Mutating a nanobody against a YdhG-like protein

The surface this nanobody covers is a mostly helical face of a YdhG-like domain-containing protein from Bacillota. All structures here are computer models, so every effect on binding is a prediction and not a measurement.

Target sequence: MAFASIDDYINSLDENRKSCIYEFVAFMKTEFPKITPKICFAMPMWWVGVKMYDGYVGISAAKKHYSIHLHSEDYLSNLKNVLPKCNFGKRCINIEYGDEQTVSVVKQFVKDYFNSIL

Starting nanobody: QVQLQESGGGLVQPGGSLRLSCAASGSTSRIFLMGWYRQAPGKQRELVAAIFRSGVAIYADSVKGRFTISRDNAKNTVYLQMNSLKPEDTAVYYCTAIVSSPPDMYWGQGTQVTVSS

Computed backbone of the complex, before any changes:
């Protein structure tokens, strides 16, 4: 299960999951063009770099939902205040495929998070 | 430190309209989200609407199409236009703000909205 590239990861997904993951990757490229994502922990990940204390964002596709990962307890806690009905993992939020409002909120938090540590 | 001042609550008949306002003061340059929560007697506080500095807005399903949130970034003020009000909208409405770096959440004192004949 080692993917050589982001494209290989996306192409491994069925069409529904592919579109959700691809859209988030495109959003990150638009907002943070200087950060090149790479496959880490079997998923696409964006790392902030050495000077920013291991800050990262990641996205992973599962069967029933996808997860957006971020290394900030504070941002996840505040995200939970806004989206209390969503399921949260250890360092991620789970998003049902097709839930456009939830991903729109998560994108805003990811943008603010990365801007706060870059 | 952010302080939030709500206004615009009151008593209104079913089908009527109200406009809530909330002005933020203090360290407002770091506010990235403002919004409204409400709490009816015996119920948990719930999100009504929120708006990011970018203008992206979200709404609870129960208010979509009836309520509109908007933001004046220059005045650090958020507005909630509430149309087609129902008795079920009766609650204390709380203004909220989330700041960045580090994230923290601030609350107003609340304003009562009562929808009754």
């Amino acid at each position: 299960m080692a993917f050589a590239s982001i494209d290989d990861y996306i192409n491994s997904l069925d069409e529904n999951r592919k579109s959700c993951i691809y859209e988030f990757v495109a959003f990150m490229k638009t907002e943070f063009p200087k950060i090149t994502p790479k496959i880490c922990f079997a998923m696409p990940m964006w790392w902030v770099g050495v000077k920013m204390y291991d800050g990262y964002v990641g996205i992973s596709a599962a069967k029933k939902h996808y997860s957006i990962h971020l290394h900030s307890e504070d941002y996840l806690s505040n995200l939970k205040n806004v989206l209390p009905k969503c399921n949260f993992g250890k360092r991620c939020i789970n998003i049902e495929y097709g839930d456009e409002q939830t991903v729109s909120v998560v994108k805003q938090f990811v943008k603010d998070y990365f801007n706060s540590i870059l | 430190q952010v302080q939030l001042q709500e206004s615009g609550g009151g008593l209104v008949q079913p089908g009527g309209s109200l406009r809530l306002s909330c002005a933020a003061s203090g360290s407002t340059s770091r506010i990235f989200l403002m919004g409204w929560y409400r709490q009816a007697p015996g119920k948990q506080r719930e999100l009504v609407a929120a708006i990011f500095r970018s203008g992206v807005a979200i709404y609870a399903d129960s208010v979509k199409g009836r309520f509109t949130i908007s933001r004046d970034n220059a005045k650090n003020t958020v507005y909630l236009q509430m149309n087609s009000l129902k008795p079920e909208d009766t609650a204390v409405y709380y203004c909220t703000a989330i700041v960045s770096s580090p994230p923290d959440m601030y609350w107003g004192q609340g304003t009562q909205v009562t929808v009754s004949s």

Residues are numbered sequentially along each chain, without an antibody numbering scheme. Every mutation is in the binder, whose three binding loops are CDR1, CDR2 and CDR3. Each candidate is made from the running best, initially the starting nanobody, and compared with it.

1. Q: What does I58D do in CDR2? A: The candidate is predicted to bind much worse and is dropped. The binder's Ile58 rests against the target's Gln101 and Val105, whereas the aspartate version finds no reliable docking position. A charge is costly to strip of water, which probably makes it a poor neighbor for a greasy valine.

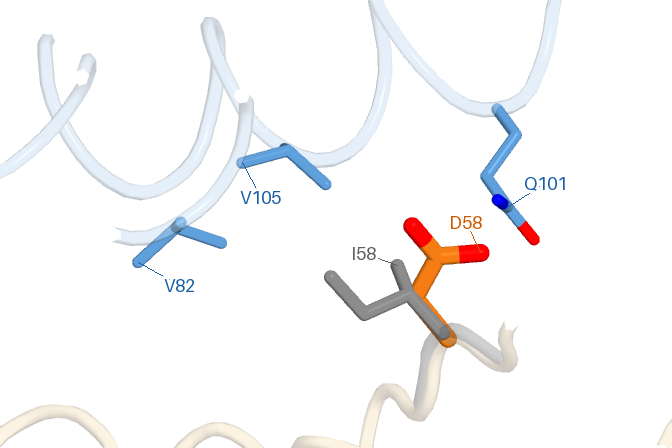
I58D near target Val82, Gln101 and Val105, with the variant laid onto the earlier design's pose; the old side chain is gray, the new one orange and the target's residues blue. Dashes in these pictures mark polar contacts in a single prediction; the description keeps to bonds found in a majority of the models.

2. Q: How do F32Y in CDR1 and Y59S in CDR2 fare together? A: Predicted binding is much worse, and neither is kept. The binder's Phe32 lies against target Phe109 and Asp112, while its Tyr59 makes a backbone hydrogen bond to target Gln101. With a hydroxyl added to one ring and the other ring removed, the model cannot place the binder with confidence. Either change could be responsible.

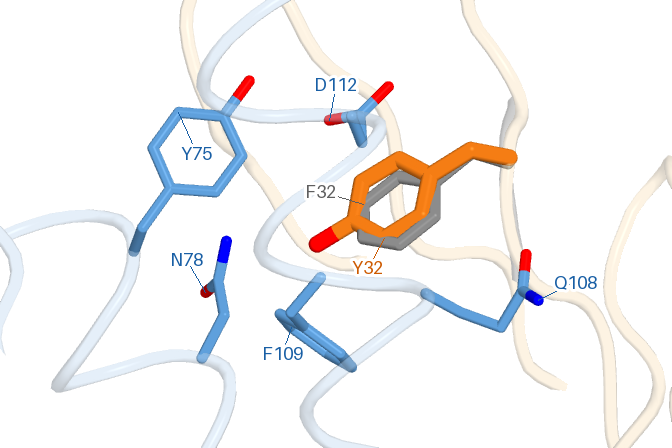
F32Y, with target Tyr75, Asn78, Gln108, Phe109 and Asp112.

3. Q: What follows from F52L in CDR2? A: This candidate is predicted to bind much worse and is set aside. The binder's Phe52 spans target Val105, Gln108 and Phe109, but leucine yields no dependable complex. Since leucine is also hydrophobic, the breadth and flatness of the ring seem to matter.

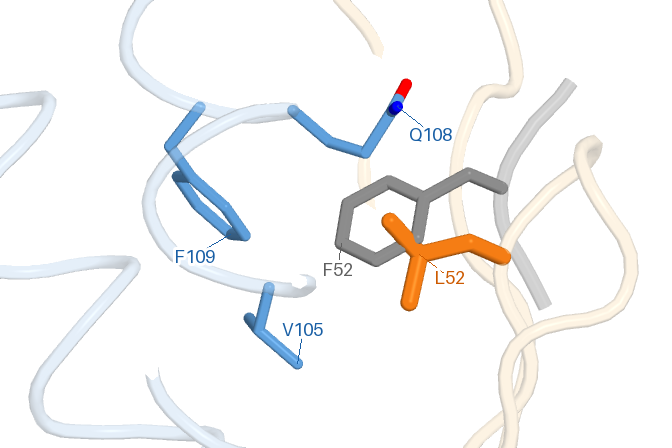
F52L beside target Val105, Gln108 and Phe109.

4. Q: What about F32H alone in CDR1? A: Much worse binding is predicted, so phenylalanine stays. No convincing arrangement replaces its contacts with target Phe109 and Asp112. Histidine is aromatic but smaller and more polar, which suggests that this site is particular about the kind of ring it receives.

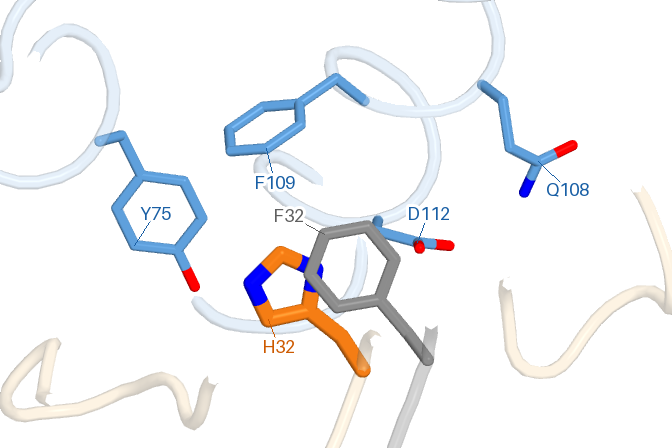
F32H among target Tyr75, Gln108, Phe109 and Asp112.

5. Q: What happens with S101G in CDR3? A: The candidate is predicted to bind better and becomes the running best. The binder's Ser101 only grazes target Tyr75 and Ser116, whereas Gly101 hydrogen bonds to Tyr75 through its backbone. Glycine has no side chain and unusual freedom to bend, which may let the loop bring its main chain within reach.

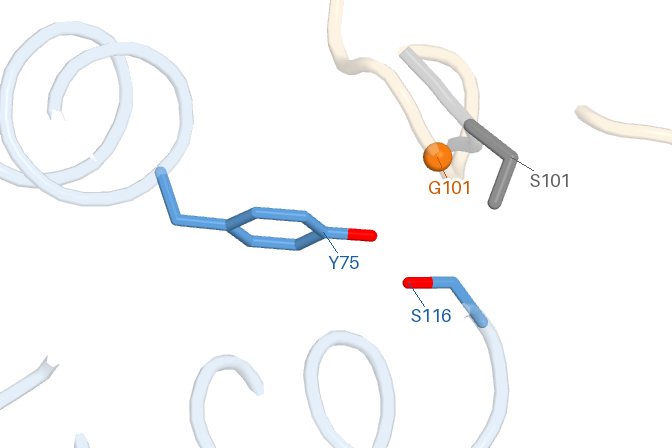
S101G near target Tyr75 and Ser116.

6. Q: How does CDR3 respond to G101N with D104G? A: The pair is predicted to bind worse, so the running best stands. The binder's Asn101 leans on target Ser116 in place of the backbone bond to Tyr75, and binder position 104 just brushes target Asn78 before and after. Binder Lys64 gains a hydrogen bond to target Gln101, but Ile58 loses touch with that residue, and binder Pro103 leaves Asn78. The lost Tyr75 bond is a plausible cause, though neither mutation is tested alone.

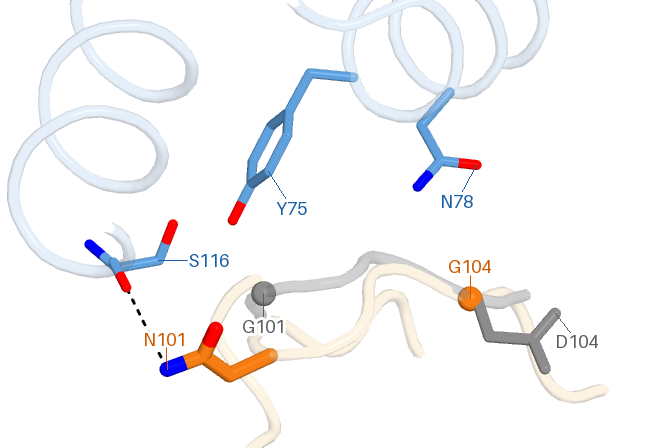
G101N and D104G, with target Tyr75, Asn78 and Ser116.

7. Q: What is the effect of I98Y in CDR3? A: It is predicted to bind much worse and is discarded. The binder's Ile98 touches target Asn78, and tyrosine reaches Asn81 and Val82 as well. However, binder Leu33 parts from target Val82, binder Ile58 from target Gln101, and binder Gly101 loses its bond to Tyr75. The bulky ring appears to gain its contacts by displacing others.

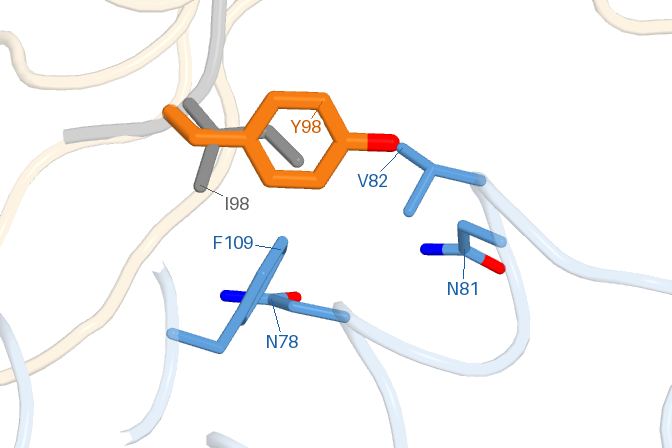
I98Y next to target Asn78, Asn81, Val82 and Phe109.

8. Q: How does F32Y in CDR1 do alongside Y59H in CDR2? A: The prediction is much worse binding, and both are dropped. In the running best, binder Phe32 meets target Phe109 and Asp112, while binder Tyr59 hardly reaches target Gln101. The candidate has no trustworthy placement. Suspicion falls on F32Y, shared with candidate 2, but both candidates also alter Tyr59.

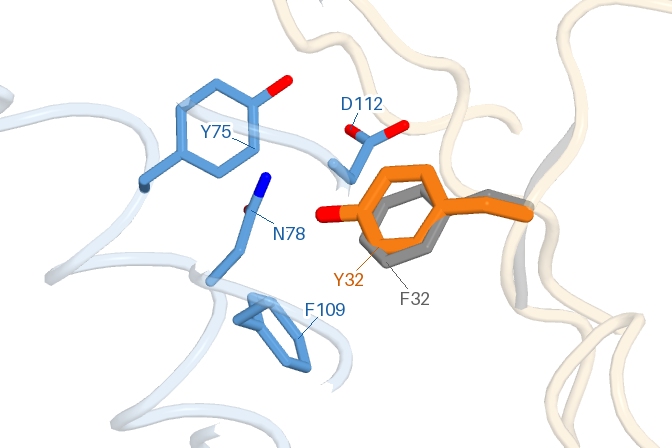
F32Y near target Tyr75, Asn78, Phe109 and Asp112.

9. Q: What comes of F32V in CDR1 plus I58Y in CDR2? A: This combination is predicted to bind much worse and goes no further. It shrinks the binder side chain facing target Phe109 and Asp112 and enlarges the one facing target Gln101 and Val105. The model settles on no clear complex, perhaps because of a gap at the first site, crowding at the second, or both.

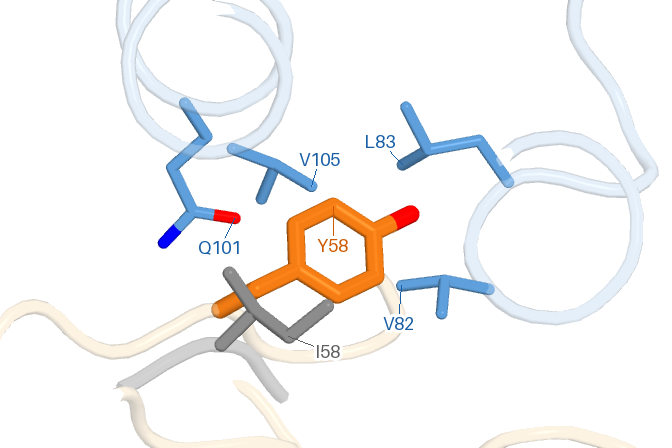
I58Y, with target Val82, Leu83, Gln101 and Val105.

10. Q: What if F32Y in CDR1 accompanies S54R in CDR2? A: The candidate is predicted to bind much worse and is not kept. The binder shifts on the target. Its Tyr32 lies against target Tyr75 and Asn78, hydrogen bonding to the latter, instead of against Phe109 and Asp112. Its Arg54 trades the serine's hydrogen bond to target Gln108 for one to Tyr75, a salt bridge with Asp112 and contact with Ser116. Other contacts form too, but binder Leu33, Tyr37 and Phe52 lose their hold on target Val82, Asn81 and Val105, respectively. The new interactions apparently cannot make up for the original fit.

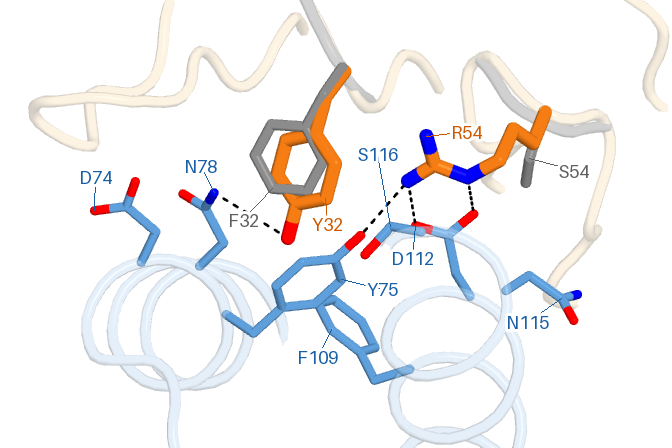
F32Y and S54R, with the old binder laid onto the new pose, near target Tyr75, Asn78, Phe109, Asp112 and Ser116.

11. Q: Where do Y59L in CDR2 and I98R in CDR3 lead? A: Binding is predicted to be much worse, leaving the running best unchanged. Binder Tyr59 only skims target Gln101 and binder Ile98 sits against target Asn78; after mutation, the docking is uncertain. A long, charged arginine may not fit where tyrosine also fares poorly, though Y59L could contribute.

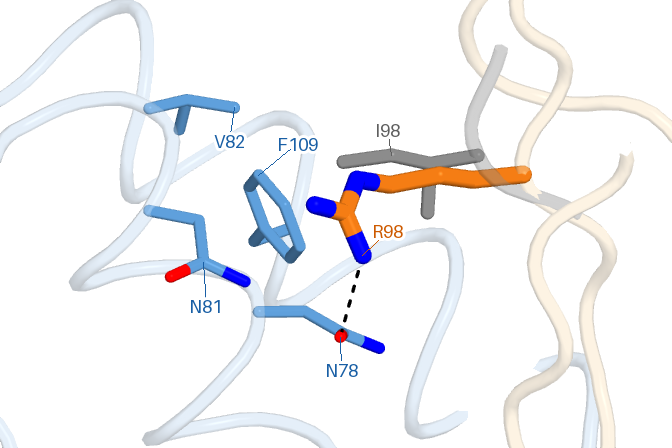
I98R beside target Asn78, Asn81, Val82 and Phe109.

12. Q: What do F52Y in CDR2 and P102Y in CDR3 bring? A: Together they are predicted to bind much worse, and neither is adopted. Binder Phe52 covers target Val105, Gln108 and Phe109, and binder Pro102 is only just in touch with target Asp74. No credible complex emerges with the two tyrosines. The added hydroxyl at 52 may lack room or a partner, or replacing proline may reshape CDR3.

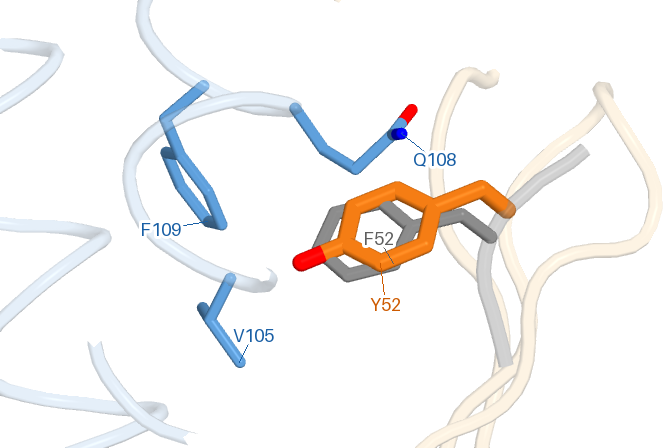
F52Y, with target Val105, Gln108 and Phe109.

13. Q: How do F32W in CDR1 and V56M in CDR2 perform? A: Much worse binding is predicted, and the candidate is dropped. Binder Trp32 adds target Gln108 to the contacts with Phe109 and Asp112, while binder Met56 extends beyond Gln108 to target Ser104 and Val105. Yet binder Ser54 loses its hydrogen bond to Gln108, and binder Pro103 leaves target Asn78. The two larger side chains may crowd the area around Gln108.

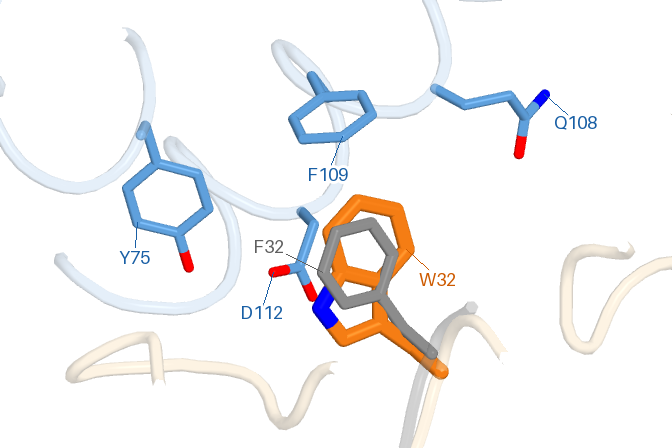
F32W among target Tyr75, Gln108, Phe109 and Asp112.

14. Q: What results from A57T in CDR2 with P103A in CDR3? A: This candidate is predicted to bind better and is the new running best. Binder Thr57 lightly touches target Gln101, where alanine has no steady contact. Binder Ala103 stays against target Asp74 and Tyr75 and turns proline's simple contact with Asn78 into a backbone hydrogen bond. Binder Ser100 also bonds to target Asp112, although binder Leu33 leaves target Val82 and binder Ile58 leaves Gln101. Removing proline frees a backbone NH and loosens the loop, which may help, but the two mutations are not separated.

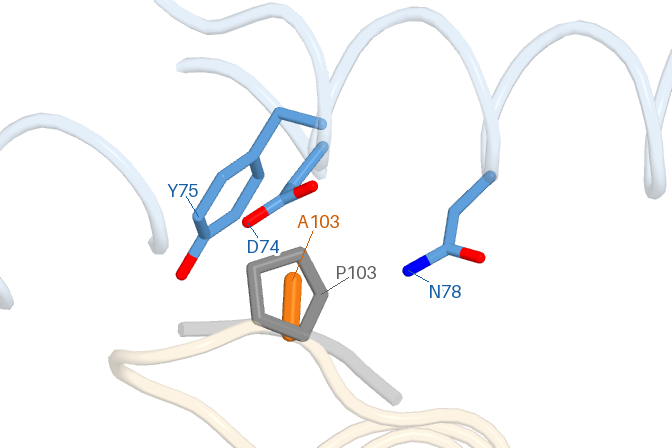
P103A near target Asp74, Tyr75 and Asn78.

15. Q: What do I58V in CDR2 and P102R in CDR3 do? A: The candidate is predicted to bind about the same, so the running best stays. Binder Ile58 now touches target Val82 and Val105, and the shorter valine keeps only Val105. Binder Arg102, like the proline, scarcely meets target Asp74 and forms no salt bridge. A slightly smaller hydrophobic residue seems tolerable at 58, at least in this pairing.

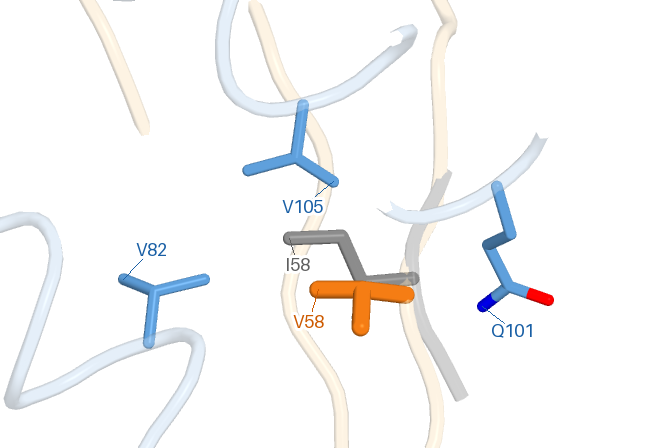
I58V beside target Val82, Gln101 and Val105.

16. Q: How does CDR3 fare with V99L and A103S? A: Better binding is predicted, and both mutations join the running best. Binder position 99 has no lasting target contact as valine or leucine. Binder Ser103 keeps the backbone bond to target Asn78 but gives up Asp74 and Tyr75. Meanwhile, binder Pro102 settles against Tyr75, Gly101 gains a backbone bond to target Asp112, and Phe32 reaches target Gln108, though Leu33 loses target Phe109. The loop probably reseats itself, and neither mutation can take sole credit.

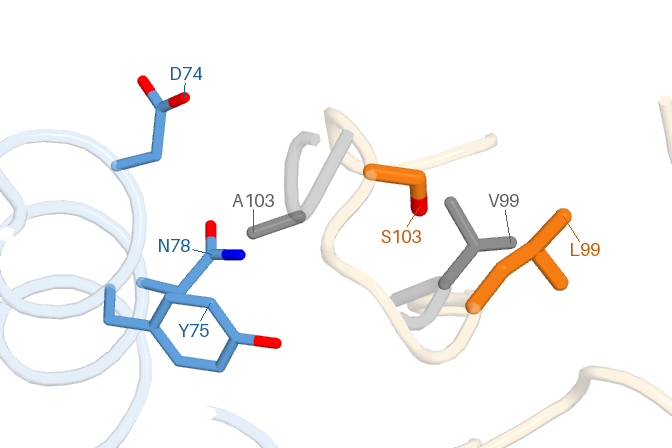
A103S and V99L, with target Asp74, Tyr75 and Asn78.

17. Q: What does I98L do in CDR3? A: Predicted binding is essentially unchanged, and isoleucine is retained. Binder Leu98 keeps the contact with target Asn78 and adds Phe109 without evident benefit. Leucine matches isoleucine in size and greasiness, which may explain why it is tolerated.

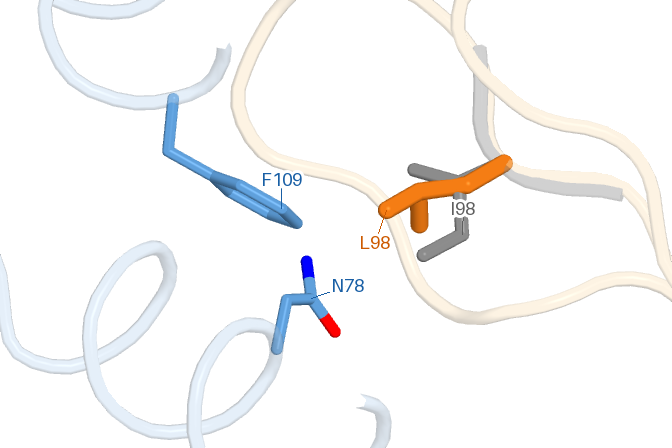
I98L next to target Asn78 and Phe109.

The overall best is candidate 16, which carries A57T, V99L, S101G and P103S relative to the start. It is predicted to bind much better than the starting nanobody, and its interface is modeled with confidence.

Final nanobody: QVQLQESGGGLVQPGGSLRLSCAASGSTSRIFLMGWYRQAPGKQRELVAAIFRSGVTIYADSVKGRFTISRDNAKNTVYLQMNSLKPEDTAVYYCTAILSGPSDMYWGQGTQVTVSS

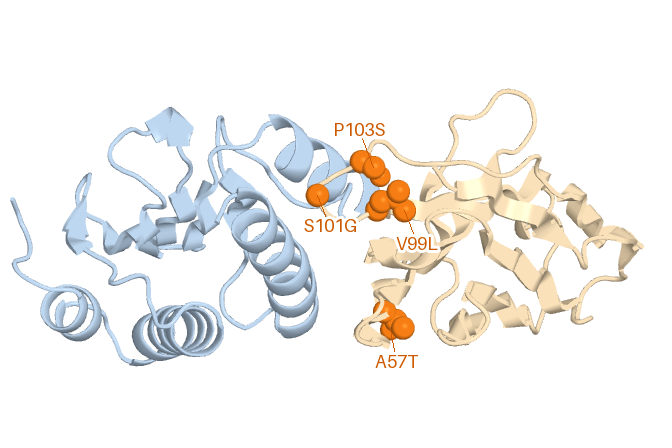
The whole final complex, with the target pale blue, the binder pale orange and the side chains that differ from the start as orange spheres.

What does this target want from a binder? The predictions favor phenylalanine at binder positions 32 and 52, together covering target Val105, Gln108, Phe109 and Asp112. Every candidate that replaces either is predicted to bind much worse, although only F32H and F52L are tested alone. They also favor medium-sized aliphatic side chains nearby: isoleucine or perhaps valine at binder 58, against target Val105, and isoleucine or leucine at binder 98, against target Asn78.

In CDR3, the predictions favor small residues that let the backbone form hydrogen bonds: Gly101 to target Tyr75 and Asp112, and Ser103 to target Asn78. The final model also has hydrogen bonds from binder Ser100 to target Asp112 and binder Ser54 to target Gln108. The binder's framework contributes as well, with Tyr37 bonding to the backbone of target Asn81, Leu47 against target Val82 and Asp61 in a salt bridge with target Lys85, though none of these three is varied.

The predictions argue against aspartate at binder 58, a bulky ring at binder 98, and larger side chains whose extra contacts come at the expense of existing hydrogen bonds.